The target is a Fido domain-containing protein from Actinomycetota.

Target sequence: MTDPVEFLDLDDLIALAARLLGDPPPVRDVGLLAAAVARPQTTVGEHDAYPTTWQKAAALLQSVVNNHALIDGNKRLGWLATAVFLEINGRSVANASNEDVYRLVMTVASGPTDLAVIADALEAFAAGDGA

Starting nanobody, numbered sequentially along the chain: EVQLVESGGGVVQPGRSLRLSCAASGFLVSMNAMHWVRQAPGKGLEWIGYIIMFVFTRYNPSLKSLVTISRDDSTNTLYLQMNSLRAEDTAIYYCAKAKPNAGLNLRLRAIEYWGKGTLVTVSS

Modelled complex:
């Protein structure tokens, strides 16, 4: 009886970016932003490419950080969008330490990161194990 | 003790705007998911929208162009701005606090505390 996942859309990301970075937000390529926000809903055939909410959150983080749709603030928006996505789906990571969040986001930004590694880190943040 | 007290209701002419307030005590509105819900005479509850951290909002699609949810963290107060009011917007309006860590796609099912409501009557 698990409720369906609630997703962010492009308007949500633009609104978050405006609050975080200024209005209008510093969008370089709105198409890349749209692609990033759509990634968690990707299917292969009839199956989700990212079956769990944690994997969907990881895909969102990775795409917003690395698609470089903004002139500046891609890492900050990436984390904010991911935290909001998890919160609206009942999986708050609000208690994660700033240091742990920083390390995760920098790891994601620095190169090829296995999606499962990101998803596991996000799940640990929600459980409070990151301390 | 959690308390939610709505105010700002009354009789208003069609086409006008109205802002409702919800004074919260016993918790911080900035740290909780907060909802607005209404009930028209003889009808069921209708979810209007919610606000969470970083002032992220989501609205019932049928109402999205007519309403805005905001809050003032310094006064621990939630607001509902309603524009271009119509007779069908006549209802008791409630603010509500969601259960911690409940998925917000649950809408009304995730609510743990309700205010007593404020009546808005849209009439010529």
């Amino acid at each position: 009886m698990t409720d369906p996942v609630e997703f962010l859309d492009l308007d949500d990301l633009i609104a978050l970016a405006a609050r975080l970075l200024g209005d209008p937000p510093p969008v370089r390529d709105v198409g890349l932003l749209a692609a990033a926000v759509a990634r968690p809903q990707t299917t292969v055939g009839e199956h989700d490419a990212y079956p769990t909410t944690w994997q969907k959150a990881a895909a969102l983080l990775q795409s917003v950080v690395n698609n470089h749709a903004l002139i500046d603030g891609n890492k900050r928006l990436g984390w904010l969008a991911t935290a909001v996505f998890l919160e609206i789906n009942g999986r708050s990571v609000a208690n994660a330490s700033n240091e742990d969040v920083y390390r995760l986001v920098m790891t994601v930004a620095s190169g090829p990161t296995d999606l499962a590694v990101i998803a596991d880190a996000l799940e640990a943040f929600a459980a409070g194990d990151g301390a | 003790e959690v308390q939610l007290v709505e105010s700002g209701g009354g009789v208003v002419q069609p086409g006008r705007s109205l802002r409702l307030s919800c004074a919260a005590s016993g918790f911080l509105v900035s740290m909780n998911a907060m909802h607005w819900v209404r009930q028209a005479p003889g009808k069921g509850l209708e979810w209007i929208g919610y606000i969470i951290m970083f002032v992220f909002t989501r609205y019932n699609p049928s109402l999205k162009s007519l309403v805005t949810i905001s809050r003032d963290d310094s006064t621990n107060t939630l607001y509902l701005q309603m524009n271009s009011l119509r007779a069908e917007d006549t209802a008791i309006y409630y603010c509500a606090k969601a259960k911690p860590n409940a998925g917000l796609n649950l809408r009304l099912r995730a609510i743990e505390y309700w205010g007593k409501g404020t009546l808005v009557t849209v009439s010529s």

All structures and binding effects described here, however plausible, are computed rather than measured.

The first candidate carries G103T in CDR3, where the binder's Gly103 only grazes target residues Ile88, Asn89 and Gly90. The mutation is computed to be neutral, and the starting design remains the reference, the best design so far. Thr103 rests against the target's Asp3 and Asn89, but this added contact appears to be worth little.

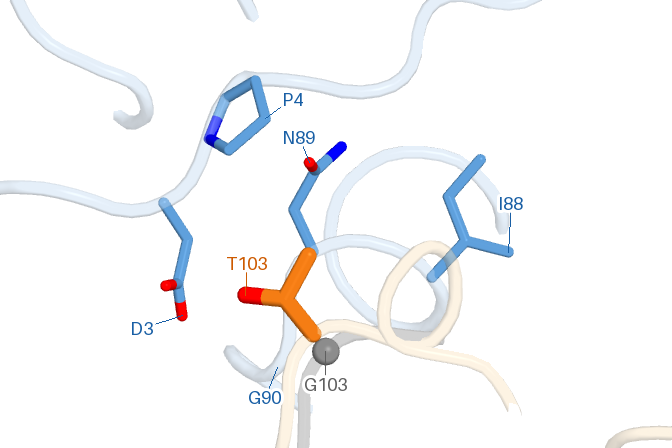
G103T near target Asp3, Pro4, Ile88, Asn89 and Gly90, with the old side chain gray, the new one orange and target residues blue. These views use one predicted model apiece and draw its polar contacts as dashes; the discussion ignores those that don't recur across predictions.

F56I alters CDR2, where Phe56 lies among the target's Leu8, Asp12, Leu16, Val84 and Ile88. This change is computed to be strongly unfavorable and is dropped. No reliable binding mode emerges, probably because the smaller, branched isoleucine cannot fill this largely hydrophobic site as the ring does.

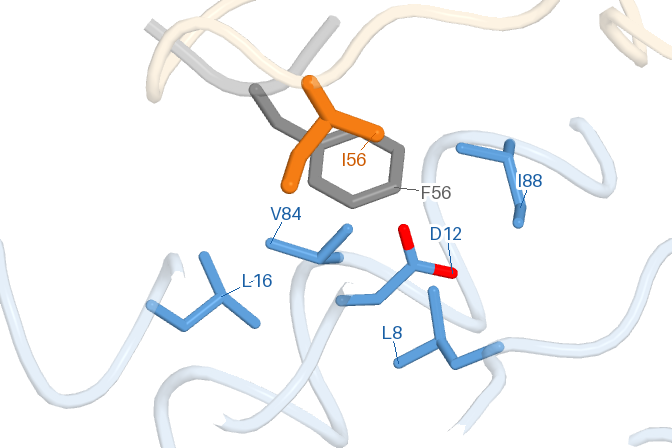
F56I with target Leu8, Asp12, Leu16, Val84 and Ile88.

In Y50Q, the residue replaced is a CDR2 tyrosine that hydrogen-bonds to target Glu6. The candidate is computed to be unfavorable, so the reference stands. Its placement on the target is uncertain. Glutamine can also donate a hydrogen bond, but may lack the reach and rigidity to do so here.

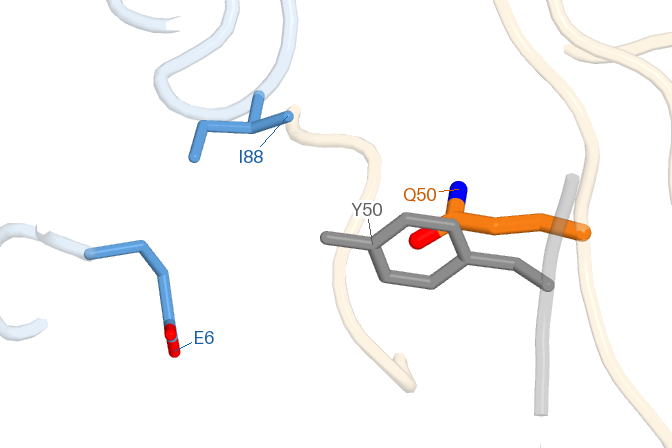
Y50Q beside target Glu6 and Ile88.

The binder's Phe54, also in CDR2, contacts Leu80 of the target. F54L is computed to be favorable and becomes the reference. Leu54 sits against the helical target residues Ala83 and Val84, and its backbone hydrogen-bonds to Arg19. Nearby, binder Tyr50 gains packing with target Glu6 and Ile88, and binder Ile52 with Ile88, while binder Val55 loses its packing against Arg19. The smaller side chain may let the loop settle more closely onto the helix.

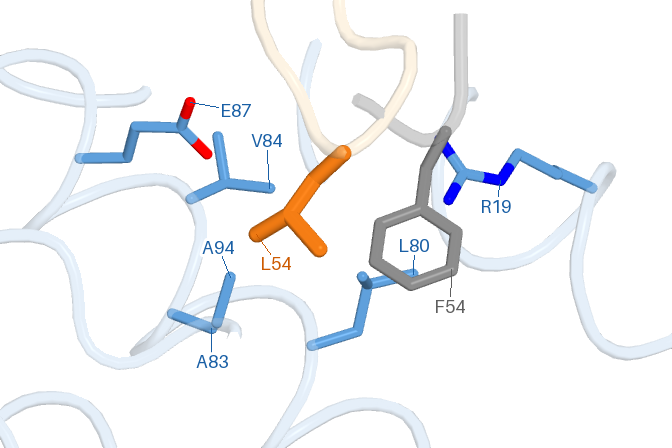
F54L with target Arg19, Leu80, Ala83, Val84 and Glu87.

Y50R replaces a tyrosine that now both hydrogen-bonds to target Glu6 and lies against Glu6 and Ile88. The result is computed to be strongly unfavorable, and Tyr50 is retained. The complex cannot be modelled with confidence. Although arginine complements the charge of glutamate, the loss with both replacements suggests that the ring and the hydroxyl it positions matter more.

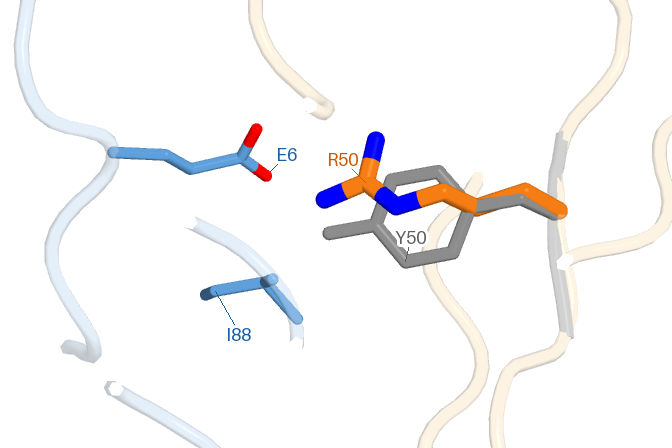
Y50R laid onto the earlier design's pose, beside target Glu6 and Ile88.

N105F changes a CDR3 asparagine that touches target Pro4 and Glu6, hydrogen-bonds to the Pro4 backbone and bonds to Glu6 through its own backbone. The mutation is computed to be favorable and joins F54L in the reference. Phe105 keeps the Pro4 packing and the backbone bond to Glu6 but gives up the bond to Pro4, and binder Leu106 loses contact with target Asp3. These contacts do not explain the gain.

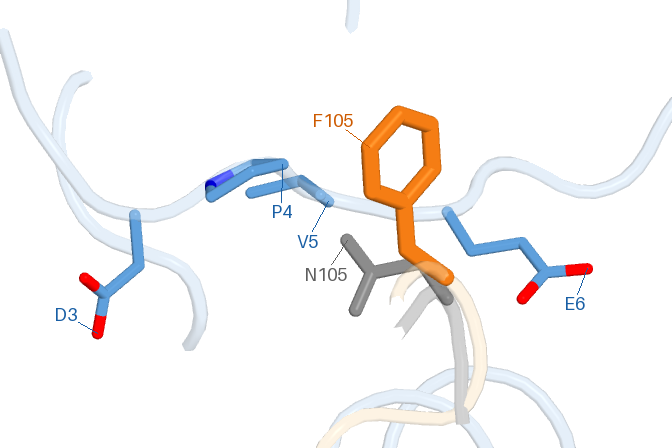
N105F alongside target Asp3, Pro4, Val5 and Glu6.

Arg58 of CDR2 forms salt bridges with the target's Glu6 and Asp12, lies against Glu6 and hydrogen-bonds to the Phe7 backbone. R58I is computed to be strongly unfavorable and is not carried forward. No dependable pose is obtained. A short hydrocarbon side chain can make none of these polar interactions and would probably leave the acidic patch poorly compensated.

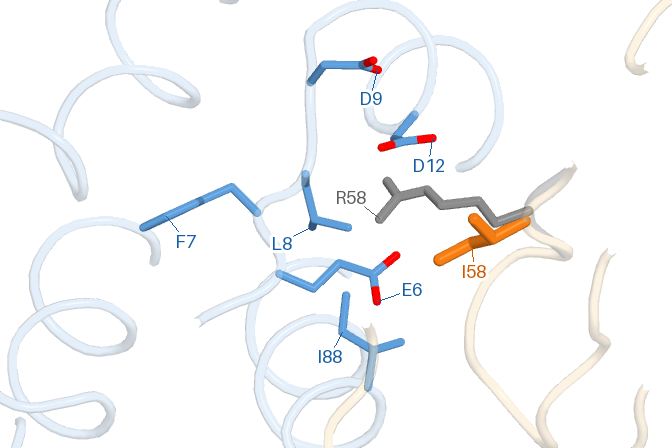
R58I laid onto the earlier design's pose, near target Glu6, Phe7, Asp9 and Asp12.

G103N returns to the CDR3 glycine that makes only glancing contact with target Ile88, Asn89 and Gly90. Computed to be strongly favorable, this candidate becomes the reference. Asn103 hydrogen-bonds to the backbone of target Pro4 and contacts Asn89, while binder Phe105 trades its backbone bond to target Glu6 for packing against it. Threonine also reaches Asn89 without benefit, so the bond to Pro4 is the likelier source of the gain.

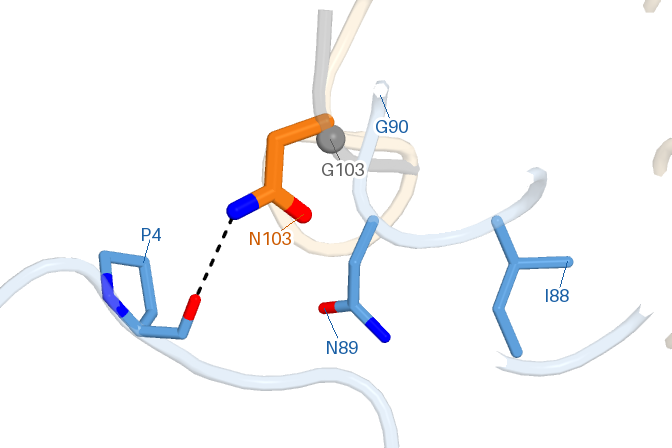
G103N with target Pro4, Ile88, Asn89 and Gly90.

R58K exchanges the arginine that pairs with target Glu6 and Asp12 and bonds to the Phe7 backbone. The exchange is computed to be favorable and is added to the reference. Lys58 retains the Asp12 salt bridge, the Phe7 bond and packing against Glu6, though not the Glu6 salt bridge. Elsewhere, binder Tyr50 picks up packing with Glu6, and binder Asn101 and Ala102 engage target Gly90, through packing and a backbone-to-backbone hydrogen bond respectively. Lysine may supply the needed charge while letting the neighboring loops seat better.

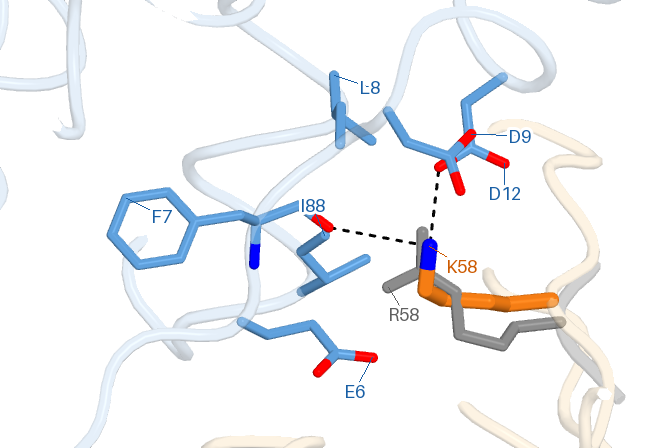
R58K near target Glu6, Phe7, Asp9 and Asp12.

F105Y adds a hydroxyl to the CDR3 ring that now lies along the target's Pro4, Val5 and Glu6. The effect is computed to be negligible, and the reference keeps Phe105. Tyr105 covers the same residues, and its hydroxyl appears to find no partner.

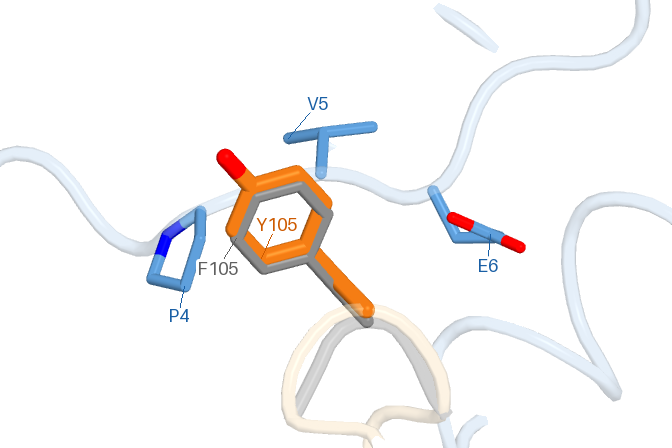
F105Y alongside target Pro4, Val5 and Glu6.

F105L puts an aliphatic side chain in place of the same ring on target Pro4, Val5 and Glu6. This candidate is computed to be unfavorable and is set aside. Leu105 still meets Pro4 and Glu6 but no longer Val5, which suggests that its branched shape fits this stretch of loop less well.

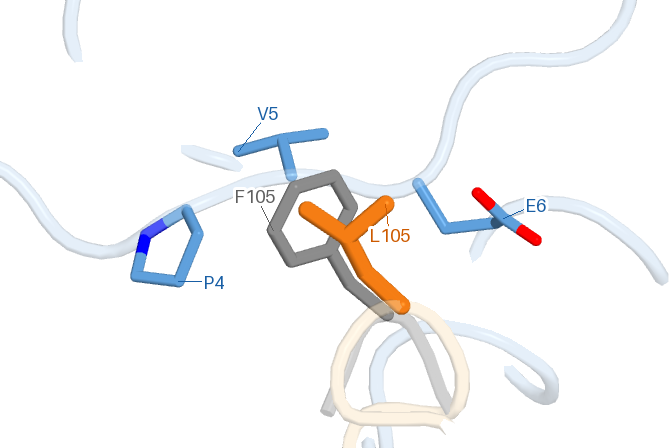
F105L alongside target Pro4, Val5 and Glu6.

Met53 in CDR2 rests on target Glu87 and Ala94, and its backbone hydrogen-bonds to Glu87. M53R is computed to be neutral, leaving the reference unchanged. Arg53 lies against Glu87, forms a salt bridge with it and hydrogen-bonds to target Ser92. These polar gains may only offset the cost of desolvation and the loss of the Ala94 contact and the backbone bond.

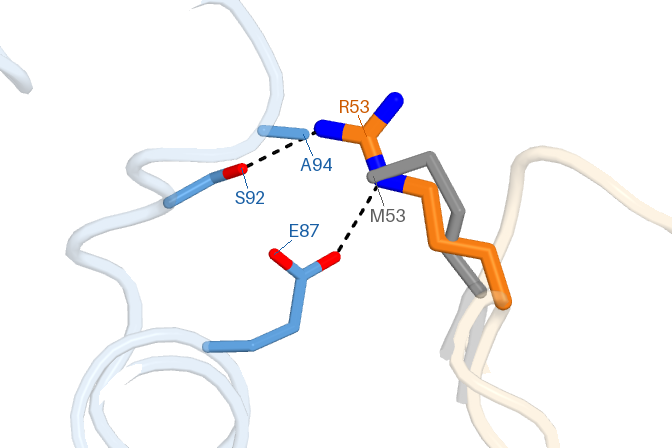
M53R with target Glu87, Ser92 and Ala94.

M53H replaces the same methionine at target Glu87 and Ala94. It too is computed to make little difference and is not adopted. His53 only brushes those residues, implying that close packing here is not essential.

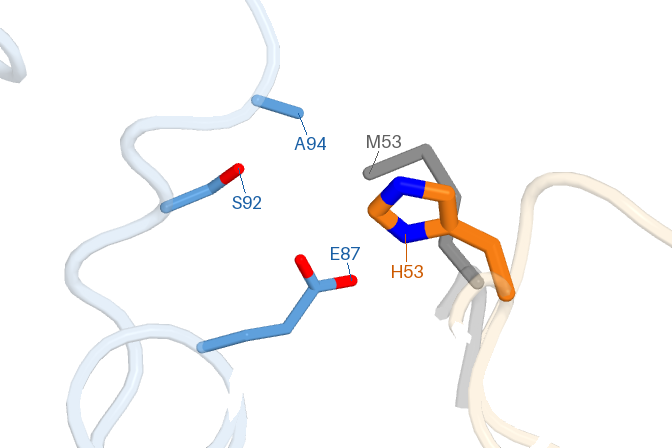
M53H with target Glu87, Ser92 and Ala94.

With M53L, leucine takes the place of the methionine that contacts target Glu87 and Ala94. The outcome is computed to be unfavorable, and Met53 stays. Leu53 makes scant contact with either residue, but so does the tolerated histidine, so lost contact alone does not account for the result. Binder Val55 also regains packing against target Arg19, without net benefit.

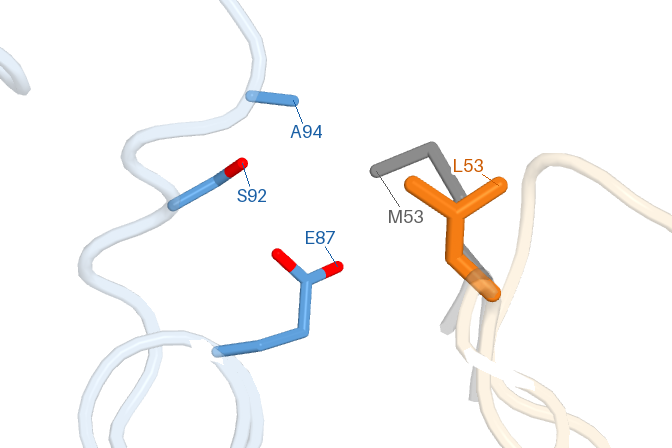
M53L with target Glu87, Ser92 and Ala94.

L104M affects a CDR3 leucine that lies against target Ile88 and shares a backbone-to-backbone hydrogen bond with it. The mutation is computed to be neutral, and the reference retains Leu104. Met104 preserves both interactions, although the bond between binder Ala102 and target Gly90 is lost. Either hydrophobic side chain seems adequate to accompany the main-chain pairing.

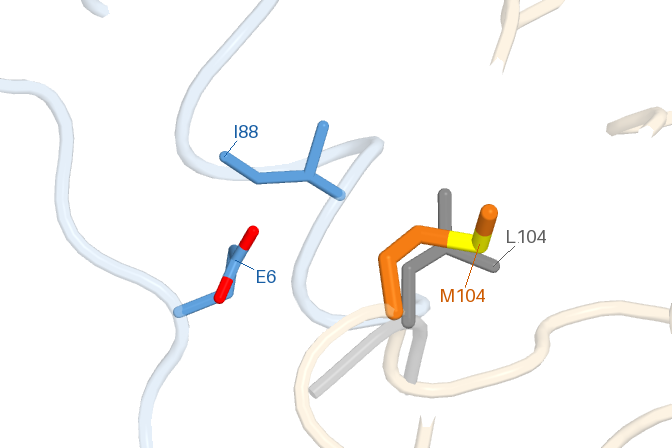
L104M near target Glu6 and Ile88.

F105A removes the ring that spans the target's Pro4, Val5 and Glu6. The candidate is computed to be about equal to the reference, which stays as it is. Ala105 still touches the same residues. Binder Asn103 gains packing with target Asn89 and binder Leu106 with target Pro4, while binder Asn101 loses its contact with target Gly90. The ring is thus apparently dispensable in this background, perhaps because CDR3 adjusts around a small residue.

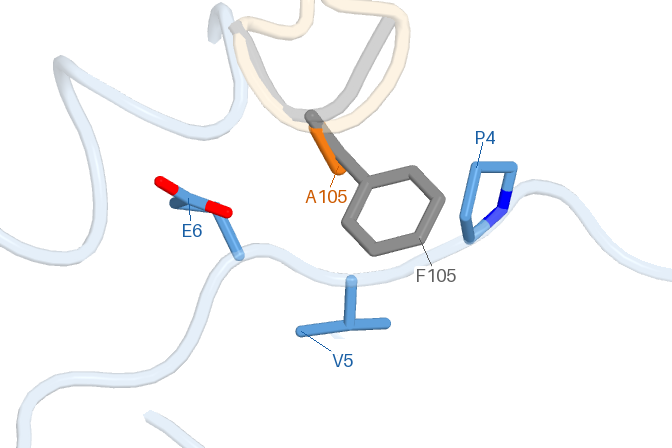
F105A alongside target Pro4, Val5 and Glu6.

The best design overall carries F54L/R58K/G103N/N105F. Together these mutations are computed to be strongly favorable relative to the start, and the interface is predicted with confidence.

Final sequence: EVQLVESGGGVVQPGRSLRLSCAASGFLVSMNAMHWVRQAPGKGLEWIGYIIMLVFTKYNPSLKSLVTISRDDSTNTLYLQMNSLRAEDTAIYYCAKAKPNANLFLRLRAIEYWGKGTLVTVSS

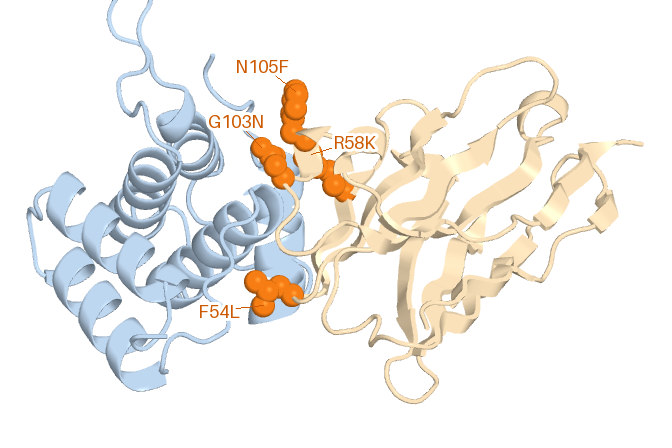
The whole final complex, with the target pale blue, the binder pale orange and the side chains that differ from the start as orange spheres.

The predictions favor a binder whose CDR2 covers the target's hydrophobic helical surface and complements the acidic residues beside it. This calls for an aromatic ring at binder position 56, set among target Leu8, Leu16, Val84 and Ile88, and leucine rather than phenylalanine at 54, against target Ala83 and Val84. Tyrosine is preferred at 50 for its bond to target Glu6, and a positive charge at 58, lysine more than arginine, for target Asp12. Salt bridges from binder Lys64 and Arg107 to target Asp11 and Glu6, respectively, complete the modelled charge pairing, though neither is tested by mutation.

In CDR3, the predictions favor hydrogen bonds to the target's backbone, notably from binder Asn103 to Pro4, alongside main-chain pairing of binder Ala102 and Leu104 with target Gly90 and Ile88. There is more latitude at binder position 104 (leucine or methionine), at 105 (phenylalanine, tyrosine or alanine) and at 53 in CDR2 (methionine, arginine or histidine). The changes to avoid are isoleucine at 56 or 58 and arginine at 50, which carry the largest predicted penalties, followed by glutamine at 50 and leucine at 53 or 105.